Designing a nanobody against a ribonuclease P protein

Target sequence: MRLTRKRRMRQWGEFQIVRNGGKSAAGKYLVLGKLEGEMALDRRFGLITSKKAGKAVTRNLLRRRFREIIRKHGDNLHQNVMLVTIARWRASQATFQQLEADWIKTAKRLKIWHEQPIDPS

Starting binder sequence: QVQLQESGGGLVQAGGSLRLSCVASGRTDGLDRMVWFRQAPGKERKFVAAIREKRKLYAESVKGRFTISRDNAKNTVHLQMNSLKPEDTAVYYCHSTDSRTGAEYWGKGTQVTVSS

Here is the predicted structure of the unmutated complex.
Amino acid sequence: MRLTRKRRMRQWGEFQIVRNGGKSAAGKYLVLGKLEGEMALDRRFGLITSKKAGKAVTRNLLRRRFREIIRKHGDNLHQNVMLVTIARWRASQATFQQLEADWIKTAKRLKIWHEQPIDPS
Amino acid sequence: QVQLQESGGGLVQAGGSLRLSCVASGRTDGLDRMVWFRQAPGKERKFVAAIREKRKLYAESVKGRFTISRDNAKNTVHLQMNSLKPEDTAVYYCHSTDSRTGAEYWGKGTQVTVSS
């Protein structure tokens, strides 16, 4: 999927709506928070990498990796979902493949994963 | 440009009621979801309620006491607040995100004070 500006959550208010109105599940390296259905706008993706996840260079690498995971797999999610990916402190110790597998497994636990990609256009 | 303007705040005794309004003006055609937040003194801003089309979402602390509604003809969203408590004291903010552009808009807020 293309991770355009429209699909990126950057605004504090959007993160709060997902936090307070949605559901979450924890994987080994990350937490996913979702808000789905009519209350969600379109597919939108937020990232949270607190200082607990490492130094600035490490946090930038984690953000780059999660954006790539979203590009590869975002079309496998329900169409009307807002999804926040939160790096846990162990995320800096994971390979890309470990983060990717954990992200997919956690999305399946949240019941927002389709094995066949859904392209909205 | 979009402007959100809240009204209807004030001082009320515990157990009382208030009705807040938020009027949207400007280029409002992308403002599908309307949201109320509140901020108590010294606290972070917290979600209260949201409405989009026929769906409503409430914070647990206000369920059964607050009702969000929308009048699309007047570009207005309302928050009916019943059985008010001192912990509901806050500045209440109207919020929306343009569904097409992702731009975020906030009102200036209206003060609600609930005395015991």

The target is the ribonuclease P protein component from Verrucomicrobiota. The site spans a helical stretch from Trp12 to Gly21, a patch around Glu38, Met39 and Leu41, and neighbors including Gln11 and Arg44. The binder is a nanobody, numbered sequentially, that meets this site with its framework and three loops, CDR1 to CDR3.

Each trial is compared with the baseline, the best design so far. From here on, residues are the binder's unless marked as the target's. All structures and outcomes are computed predictions, untested by experiment.

Trial 1. Problem: If we swap valine 35 to leucine and glutamate 104 to arginine, does the binder hold on any differently? Solution: Yes, its predicted hold is far weaker. In the baseline, Val35 in CDR1 rests against target Ile17, while Glu104 in CDR3 lies on target Gln11 and hydrogen-bonds to the target's Gly13 backbone. The variant has no reliable pose, but added bulk or reversed charge could be responsible.

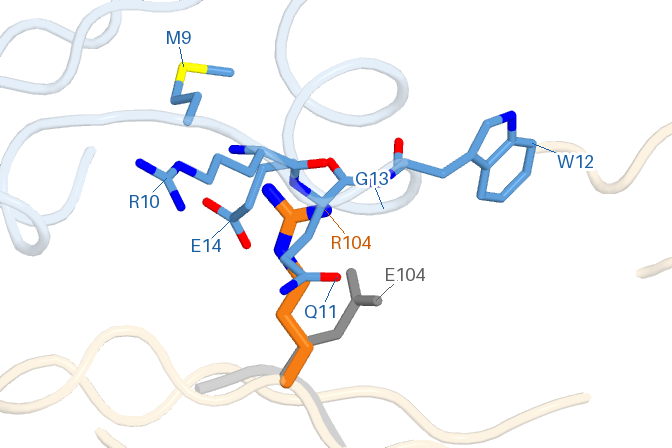
Glutamate 104 to arginine, overlaid on the earlier pose near target Gln11 and Gly13, with the old side chain gray, the new one orange and the target blue. In every panel, a dashed line is a polar contact in that particular model; only those that persist from model to model count as bonds in the text.

Trial 2. Problem: Would a variant with serine 99 to threonine and glutamate 104 to proline be preferred over the baseline? Solution: No, the baseline is predicted to bind better. Ser99 in CDR3 hydrogen-bonds through its backbone to target Arg44. The variant's placement is uncertain, though proline, like arginine, lacks the carboxylate that suits Glu104 to the target's backbone.

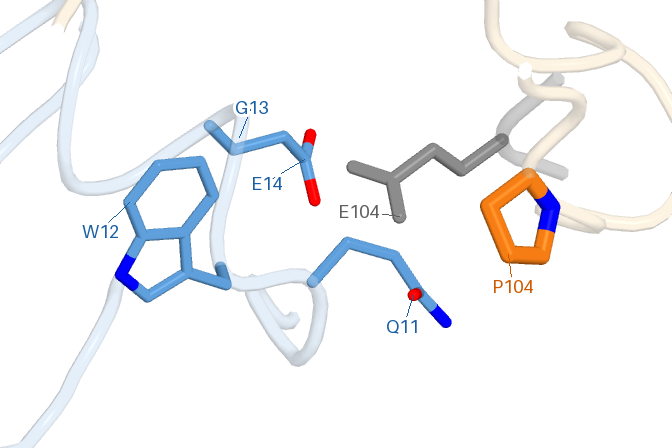
Glutamate 104 to proline, near target Gln11, Trp12, Gly13 and Glu14.

Trial 3. Problem: Does swapping arginine 55 to valine and lysine 56 to threonine leave binding unchanged? Solution: No, predicted binding goes up. In CDR2, Val55 gives up arginine's salt bridge to target Glu38 but still packs against it, and position 56 only grazes target Met39 either way. Arg52 also loses a hydrogen bond to the target's Ala40 backbone, so the contacts do not explain the gain. Both swaps enter the baseline.

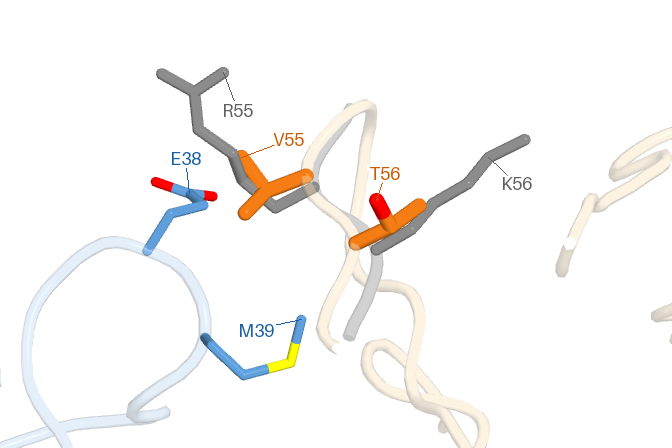
Arginine 55 to valine and lysine 56 to threonine, beside target Glu38 and Met39.

Trial 4. Problem: What do alanine 50 to phenylalanine and glutamate 53 to tyrosine do to the interaction? Solution: They loosen it greatly in the prediction. In CDR2, Ala50 sits against target Met39, and Glu53 lies near the like charge of target Glu38. No dependable pose emerges; perhaps a ring cannot fit where alanine's methyl group does.

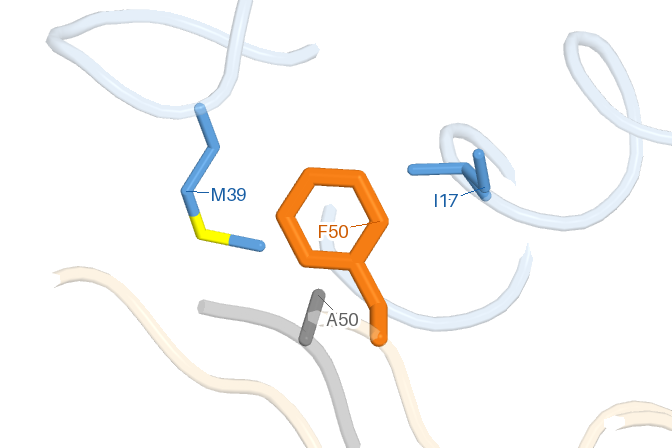
Alanine 50 to phenylalanine, with target Ile17 and Met39.

Trial 5. Problem: With arginine 33 to serine and leucine 57 to aspartate, does the binder's hold change? Solution: Yes, it is predicted to lose much of its hold. Arg33 in CDR1 forms a salt bridge with target Glu14, hydrogen-bonds to the target's Met39 backbone, and packs on target Met39 and Leu41. Leu57 in CDR2 covers target Gly21 and Met39. The new pose is unresolved, but short polar side chains seem poor replacements for both.

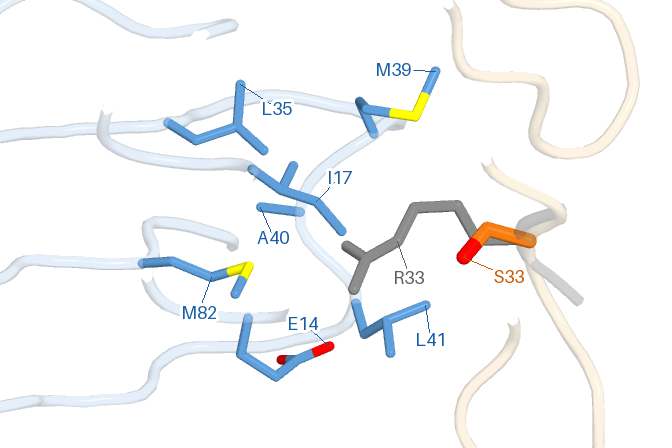
Arginine 33 to serine, overlaid on the earlier pose near target Glu14, Met39 and Leu41.

Trial 6. Problem: Would arginine 33 to serine with isoleucine 51 to leucine be preferred? Solution: No, the baseline is predicted to bind far better. The variant again cannot be placed reliably. Ile51 in CDR2 only brushes target Met39, so losing Arg33's reach and charge is the likelier cause.

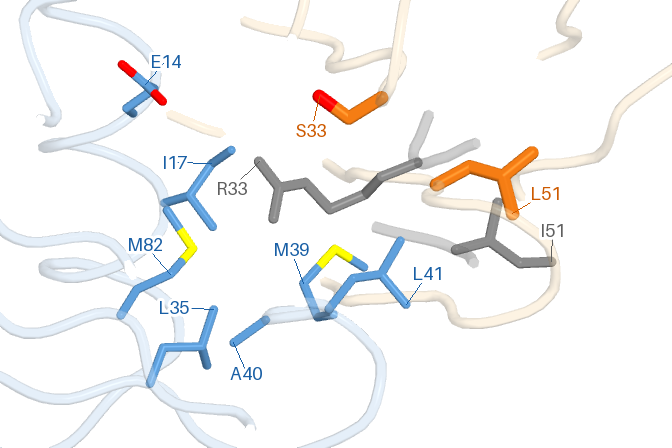
Arginine 33 to serine and isoleucine 51 to leucine, near target Glu14, Met39 and Leu41.

Trial 7. Problem: Is binding unchanged by arginine 52 to asparagine and leucine 57 to valine? Solution: No, predicted binding falls steeply. Arg52 in CDR2 grips target Glu38 through a salt bridge and a backbone hydrogen bond, and also lies against target Met39 and Leu41. There is no trustworthy new pose, but both swaps shorten side chains that meet target Met39.

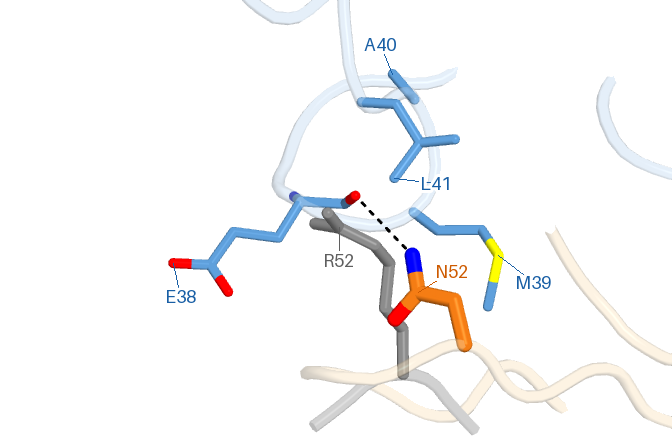
Arginine 52 to asparagine, near target Glu38, Met39, Ala40 and Leu41.

Trial 8. Problem: What do leucine 57 to alanine and glycine 102 to alanine do to the interaction? Solution: They loosen the modelled interaction sharply, leaving the pose uncertain. Gly102 in CDR3 has only glancing contact with target Gln11 and Arg44. The likelier problem is Ala57, which offers little of leucine's nonpolar surface to target Gly21 and Met39.

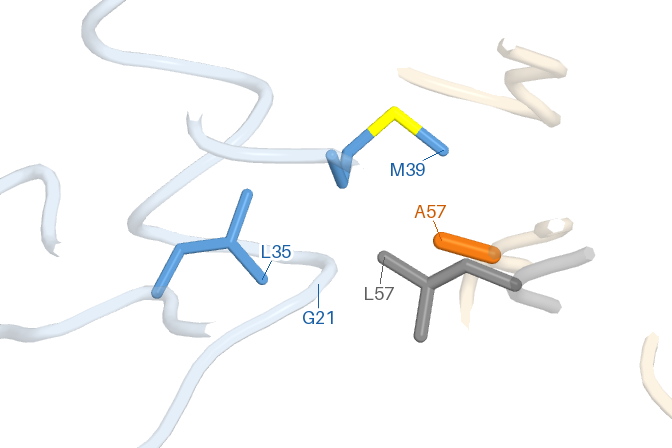
Leucine 57 to alanine, with target Gly21, Leu35 and Met39.

Trial 9. Problem: If we swap leucine 57 to lysine and glycine 102 to proline, does the hold differ? Solution: Yes, the predicted hold is much weaker, with no settled pose. Lysine brings charge to the nonpolar contact with target Met39, and proline restricts a formerly flexible CDR3 position. Every Leu57 replacement has fared badly, though always alongside another swap.

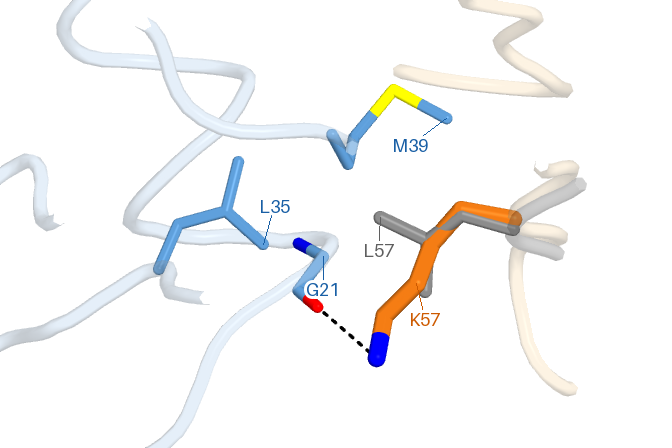
Leucine 57 to lysine, with target Gly21, Leu35 and Met39.

Trial 10. Problem: Would glutamate 53 to arginine with threonine 97 to lysine be preferred? Solution: No, the baseline is predicted to bind better. Arg53 turns a repulsion into a salt bridge with target Glu38, and Lys97 in CDR3 adds one with target Glu14, where threonine packed. However, Lys97 also nears the positive target Arg44, and His95 and Glu104 lose their contacts with target Gly13. These costs apparently outweigh the new charge pairs.

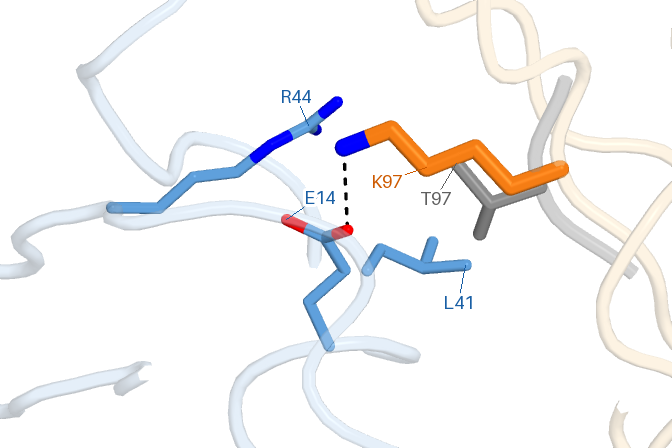
Threonine 97 to lysine, among target Glu14, Leu41 and Arg44.

Trial 11. Problem: Do threonine 97 to valine and glycine 102 to tyrosine leave binding as it is? Solution: No, predicted binding rises. Val97, threonine's nonpolar look-alike, keeps the contact with target Glu14 and adds target Leu41. Where glycine scarcely reached the target, Tyr102 packs against target Lys6 and Arg44 and hydrogen-bonds through its backbone to target Gln11. Phe47 also gains contact with target Ile17. Fuller packing plausibly explains the gain, and both swaps are kept.

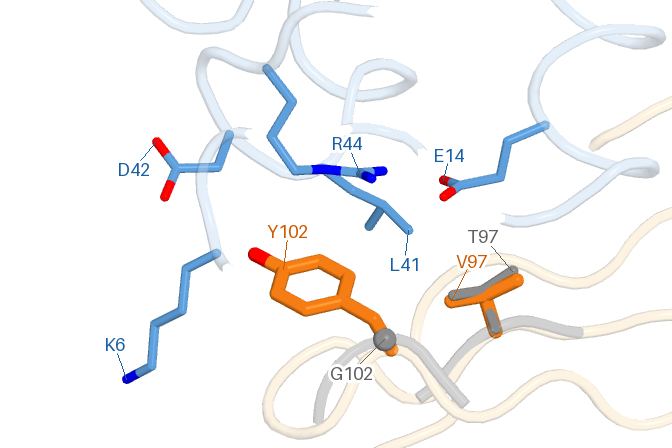
Glycine 102 to tyrosine and threonine 97 to valine, with target Lys6, Glu14, Leu41 and Arg44.

Trial 12. Problem: What do arginine 33 to alanine and arginine 52 to leucine do to the interaction? Solution: They are predicted to loosen it severely. The variant has no reliable placement. Neither new side chain can supply the arginines' polar bonds to target Glu14 and to the target backbone at Glu38 and Met39, which probably explains the drop.

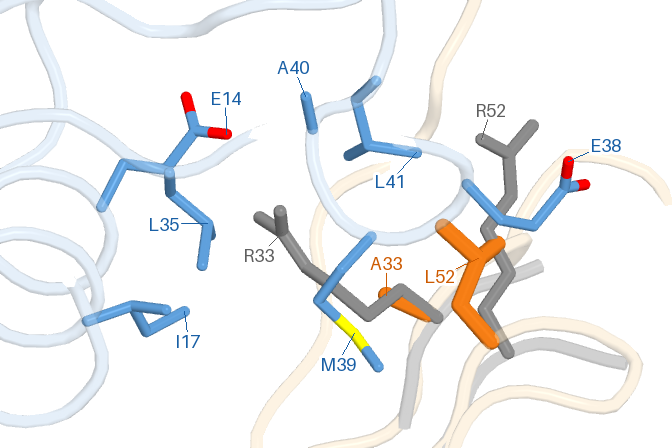
Arginine 33 to alanine and arginine 52 to leucine, overlaid on the earlier pose near target Glu14, Glu38 and Met39.

Trial 13. Problem: With aspartate 32 to lysine and alanine 103 to proline, does the binder hold on differently? Solution: Yes, it is predicted to hold on better. Neither old residue has a steady contact; Lys32 in CDR1 now grazes target Leu41, and Pro103 target Gln11. Arg52 regains its salt bridge with target Glu38, while Glu53 stops packing on that residue and Tyr102 leaves target Lys6. Proline may steady CDR3, but the contacts give no clear answer. Both swaps join the baseline.

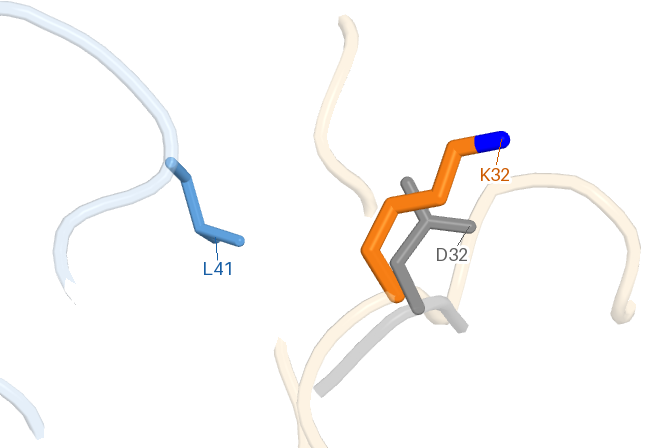
Aspartate 32 to lysine, beside target Leu41.

Trial 14. Problem: Would arginine 52 to leucine with tyrosine 102 to leucine be preferred? Solution: No, the baseline is predicted to bind much better. Leu52 still packs on target Met39 and Leu41 but loses every link to target Glu38. Leu102 keeps the backbone bond to target Gln11 but trades target Arg44 for Lys6. Nonpolar bulk alone seems insufficient at one or both positions.

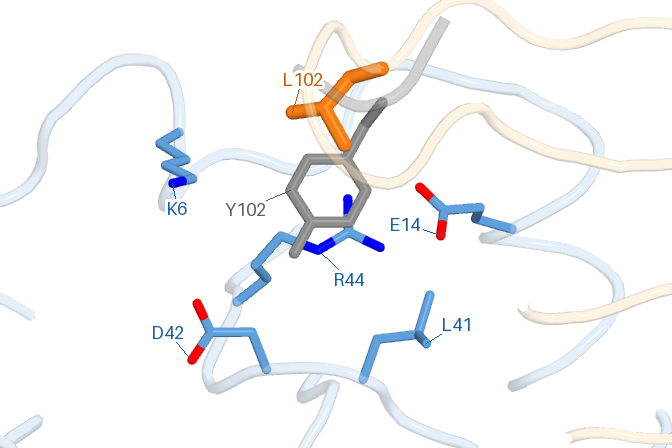
Tyrosine 102 to leucine, with target Lys6, Glu14 and Arg44.

Trial 15. Problem: Do lysine 32 to glutamate and threonine 101 to aspartate leave binding unchanged? Solution: Yes, predicted binding is about the same. Position 32 still skims target Leu41, and Asp101 in CDR3 brushes target Lys6 as well as the target Arg10 that threonine grazed. Glu44 loses its salt bridge to target Arg19, and Arg52 its packing on target Glu38, at no evident net cost. Charge seems to matter little at these two peripheral positions. The baseline stays.

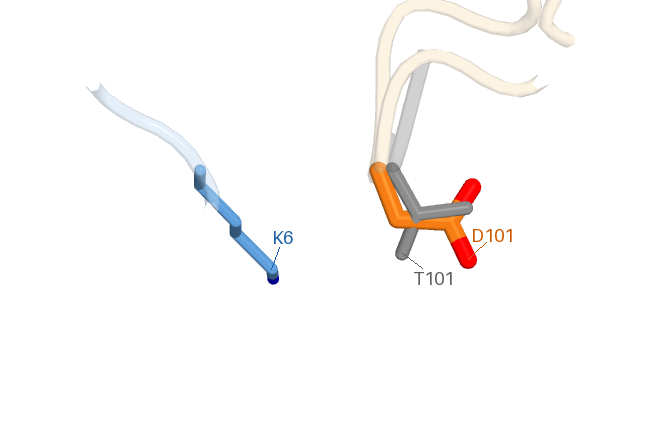
Threonine 101 to aspartate, near target Lys6.

Trial 16. Problem: What do arginine 52 to glutamine and histidine 95 to isoleucine do to the interaction? Solution: They loosen it markedly in the prediction. Gln52 keeps the hydrogen bond to the target's Glu38 backbone but cannot form the salt bridge. At the base of CDR3, Ile95 loses histidine's contact with target Gly13. Arg33 also lets go of target Glu14 and Leu41, so the damage appears to spread beyond the swaps.

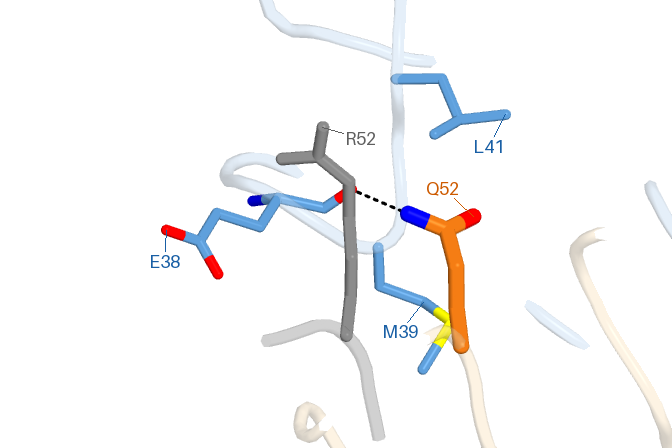
Arginine 52 to glutamine, with target Glu38, Met39 and Leu41.

Trial 17. Problem: If we swap valine 35 to proline and valine 97 to glycine, does the hold change? Solution: Yes, the predicted hold weakens greatly. Pro35 still meets target Ile17, but Gly97 has no side chain to pack on target Glu14, and Tyr102 slips off target Arg44. A gap at 97 or backbone strain from proline could be responsible.

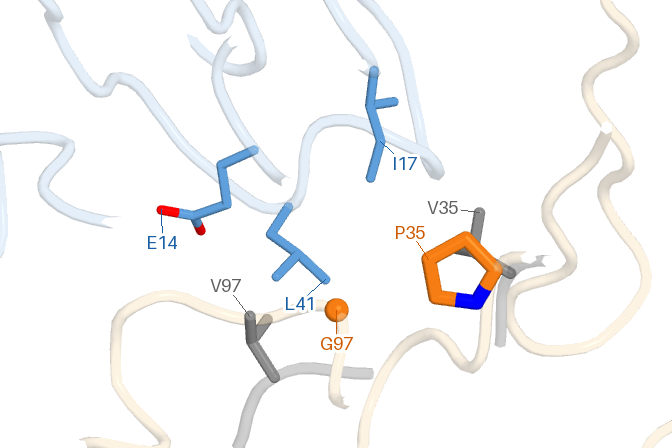
Valine 97 to glycine and valine 35 to proline, with target Glu14, Ile17 and Leu41.

Trial 18. Problem: Would histidine 95 to threonine with proline 103 to valine be preferred? Solution: No, the baseline is predicted to bind better. Val103 grazes target Gln11 as proline does, but Thr95 loses target Gly13. So does Trp106, and Phe37 loses target Ile17. Histidine's flat ring may fit against the target helix better than either branched replacement.

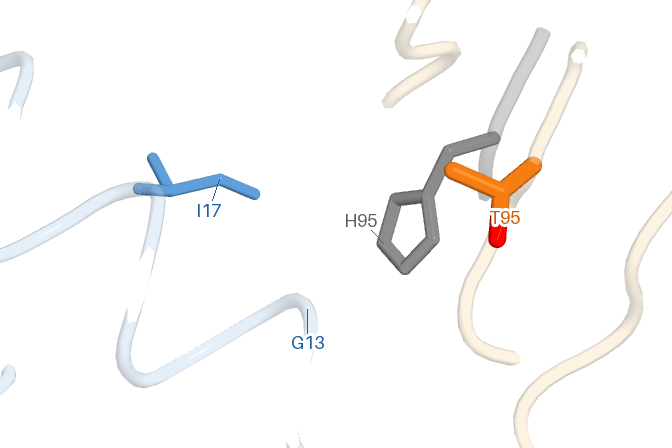
Histidine 95 to threonine, near target Gly13 and Ile17.

Trial 19. Problem: Is binding unchanged by valine 35 to leucine and tyrosine 102 to asparagine? Solution: No, predicted binding drops sharply. Leu35 still touches target Ile17, but Phe37 loses target Gly13 and Ile17, suggesting crowding. Asn102 keeps the backbone bond to target Gln11 yet, like Leu102, fails to pack on target Arg44.

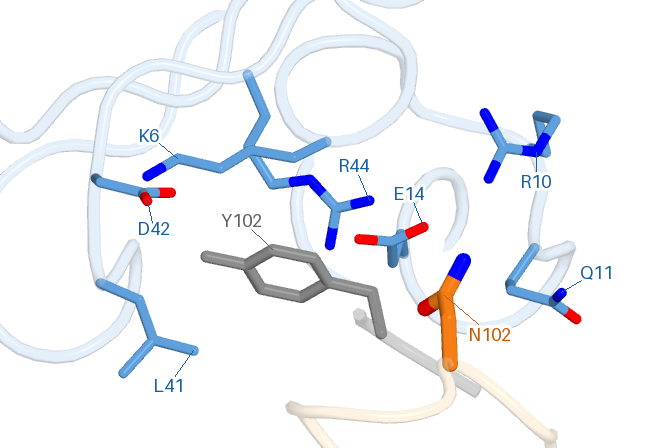
Tyrosine 102 to asparagine, with target Lys6, Gln11 and Arg44.

The best design comes from trial 13 and carries Lys32, Val55, Thr56, Val97, Tyr102 and Pro103. It is predicted to bind far better than the start, with a confidently modelled interface.

Final binder sequence: QVQLQESGGGLVQAGGSLRLSCVASGRTDGLKRMVWFRQAPGKERKFVAAIREKVTLYAESVKGRFTISRDNAKNTVHLQMNSLKPEDTAVYYCHSVDSRTYPEYWGKGTQVTVSS

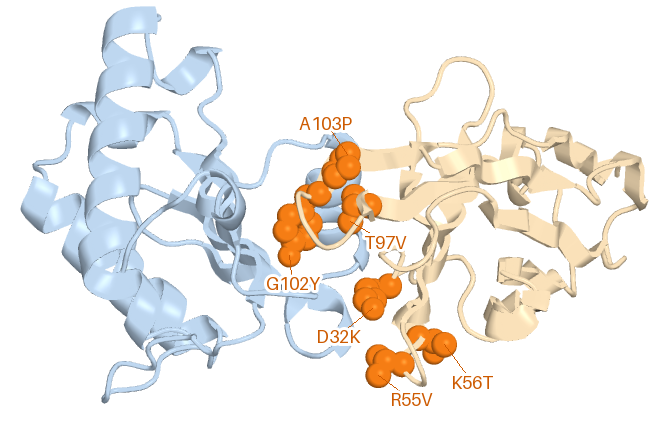
The final complex, with the target pale blue, the binder pale orange and side chains that differ from the start as orange spheres.

What does this target want? Because swaps come in pairs, each preference is an inference. The predictions favor arginines at 33 and 52, whose charged tips meet target Glu14 and Glu38 while their stems cover target Met39 and Leu41. Around target Ile17 and Met39, they favor closely fitted nonpolar residues: Val35, Ala50 and Leu57. Framework Phe37, Arg45, Phe47 and Trp106, never varied here, line the target helix.

In CDR3, the predictions favor His95 and Glu104 at target Gly13, a compact nonpolar residue at 97 and tyrosine at 102 against target Arg44. Positions 32 and 101 appear tolerant, and 55 needs no salt bridge. The predictions disfavor replacing either key arginine, enlarging 35 or 50, shrinking or charging 57, and adding salt bridges at the expense of the fit against the target helix.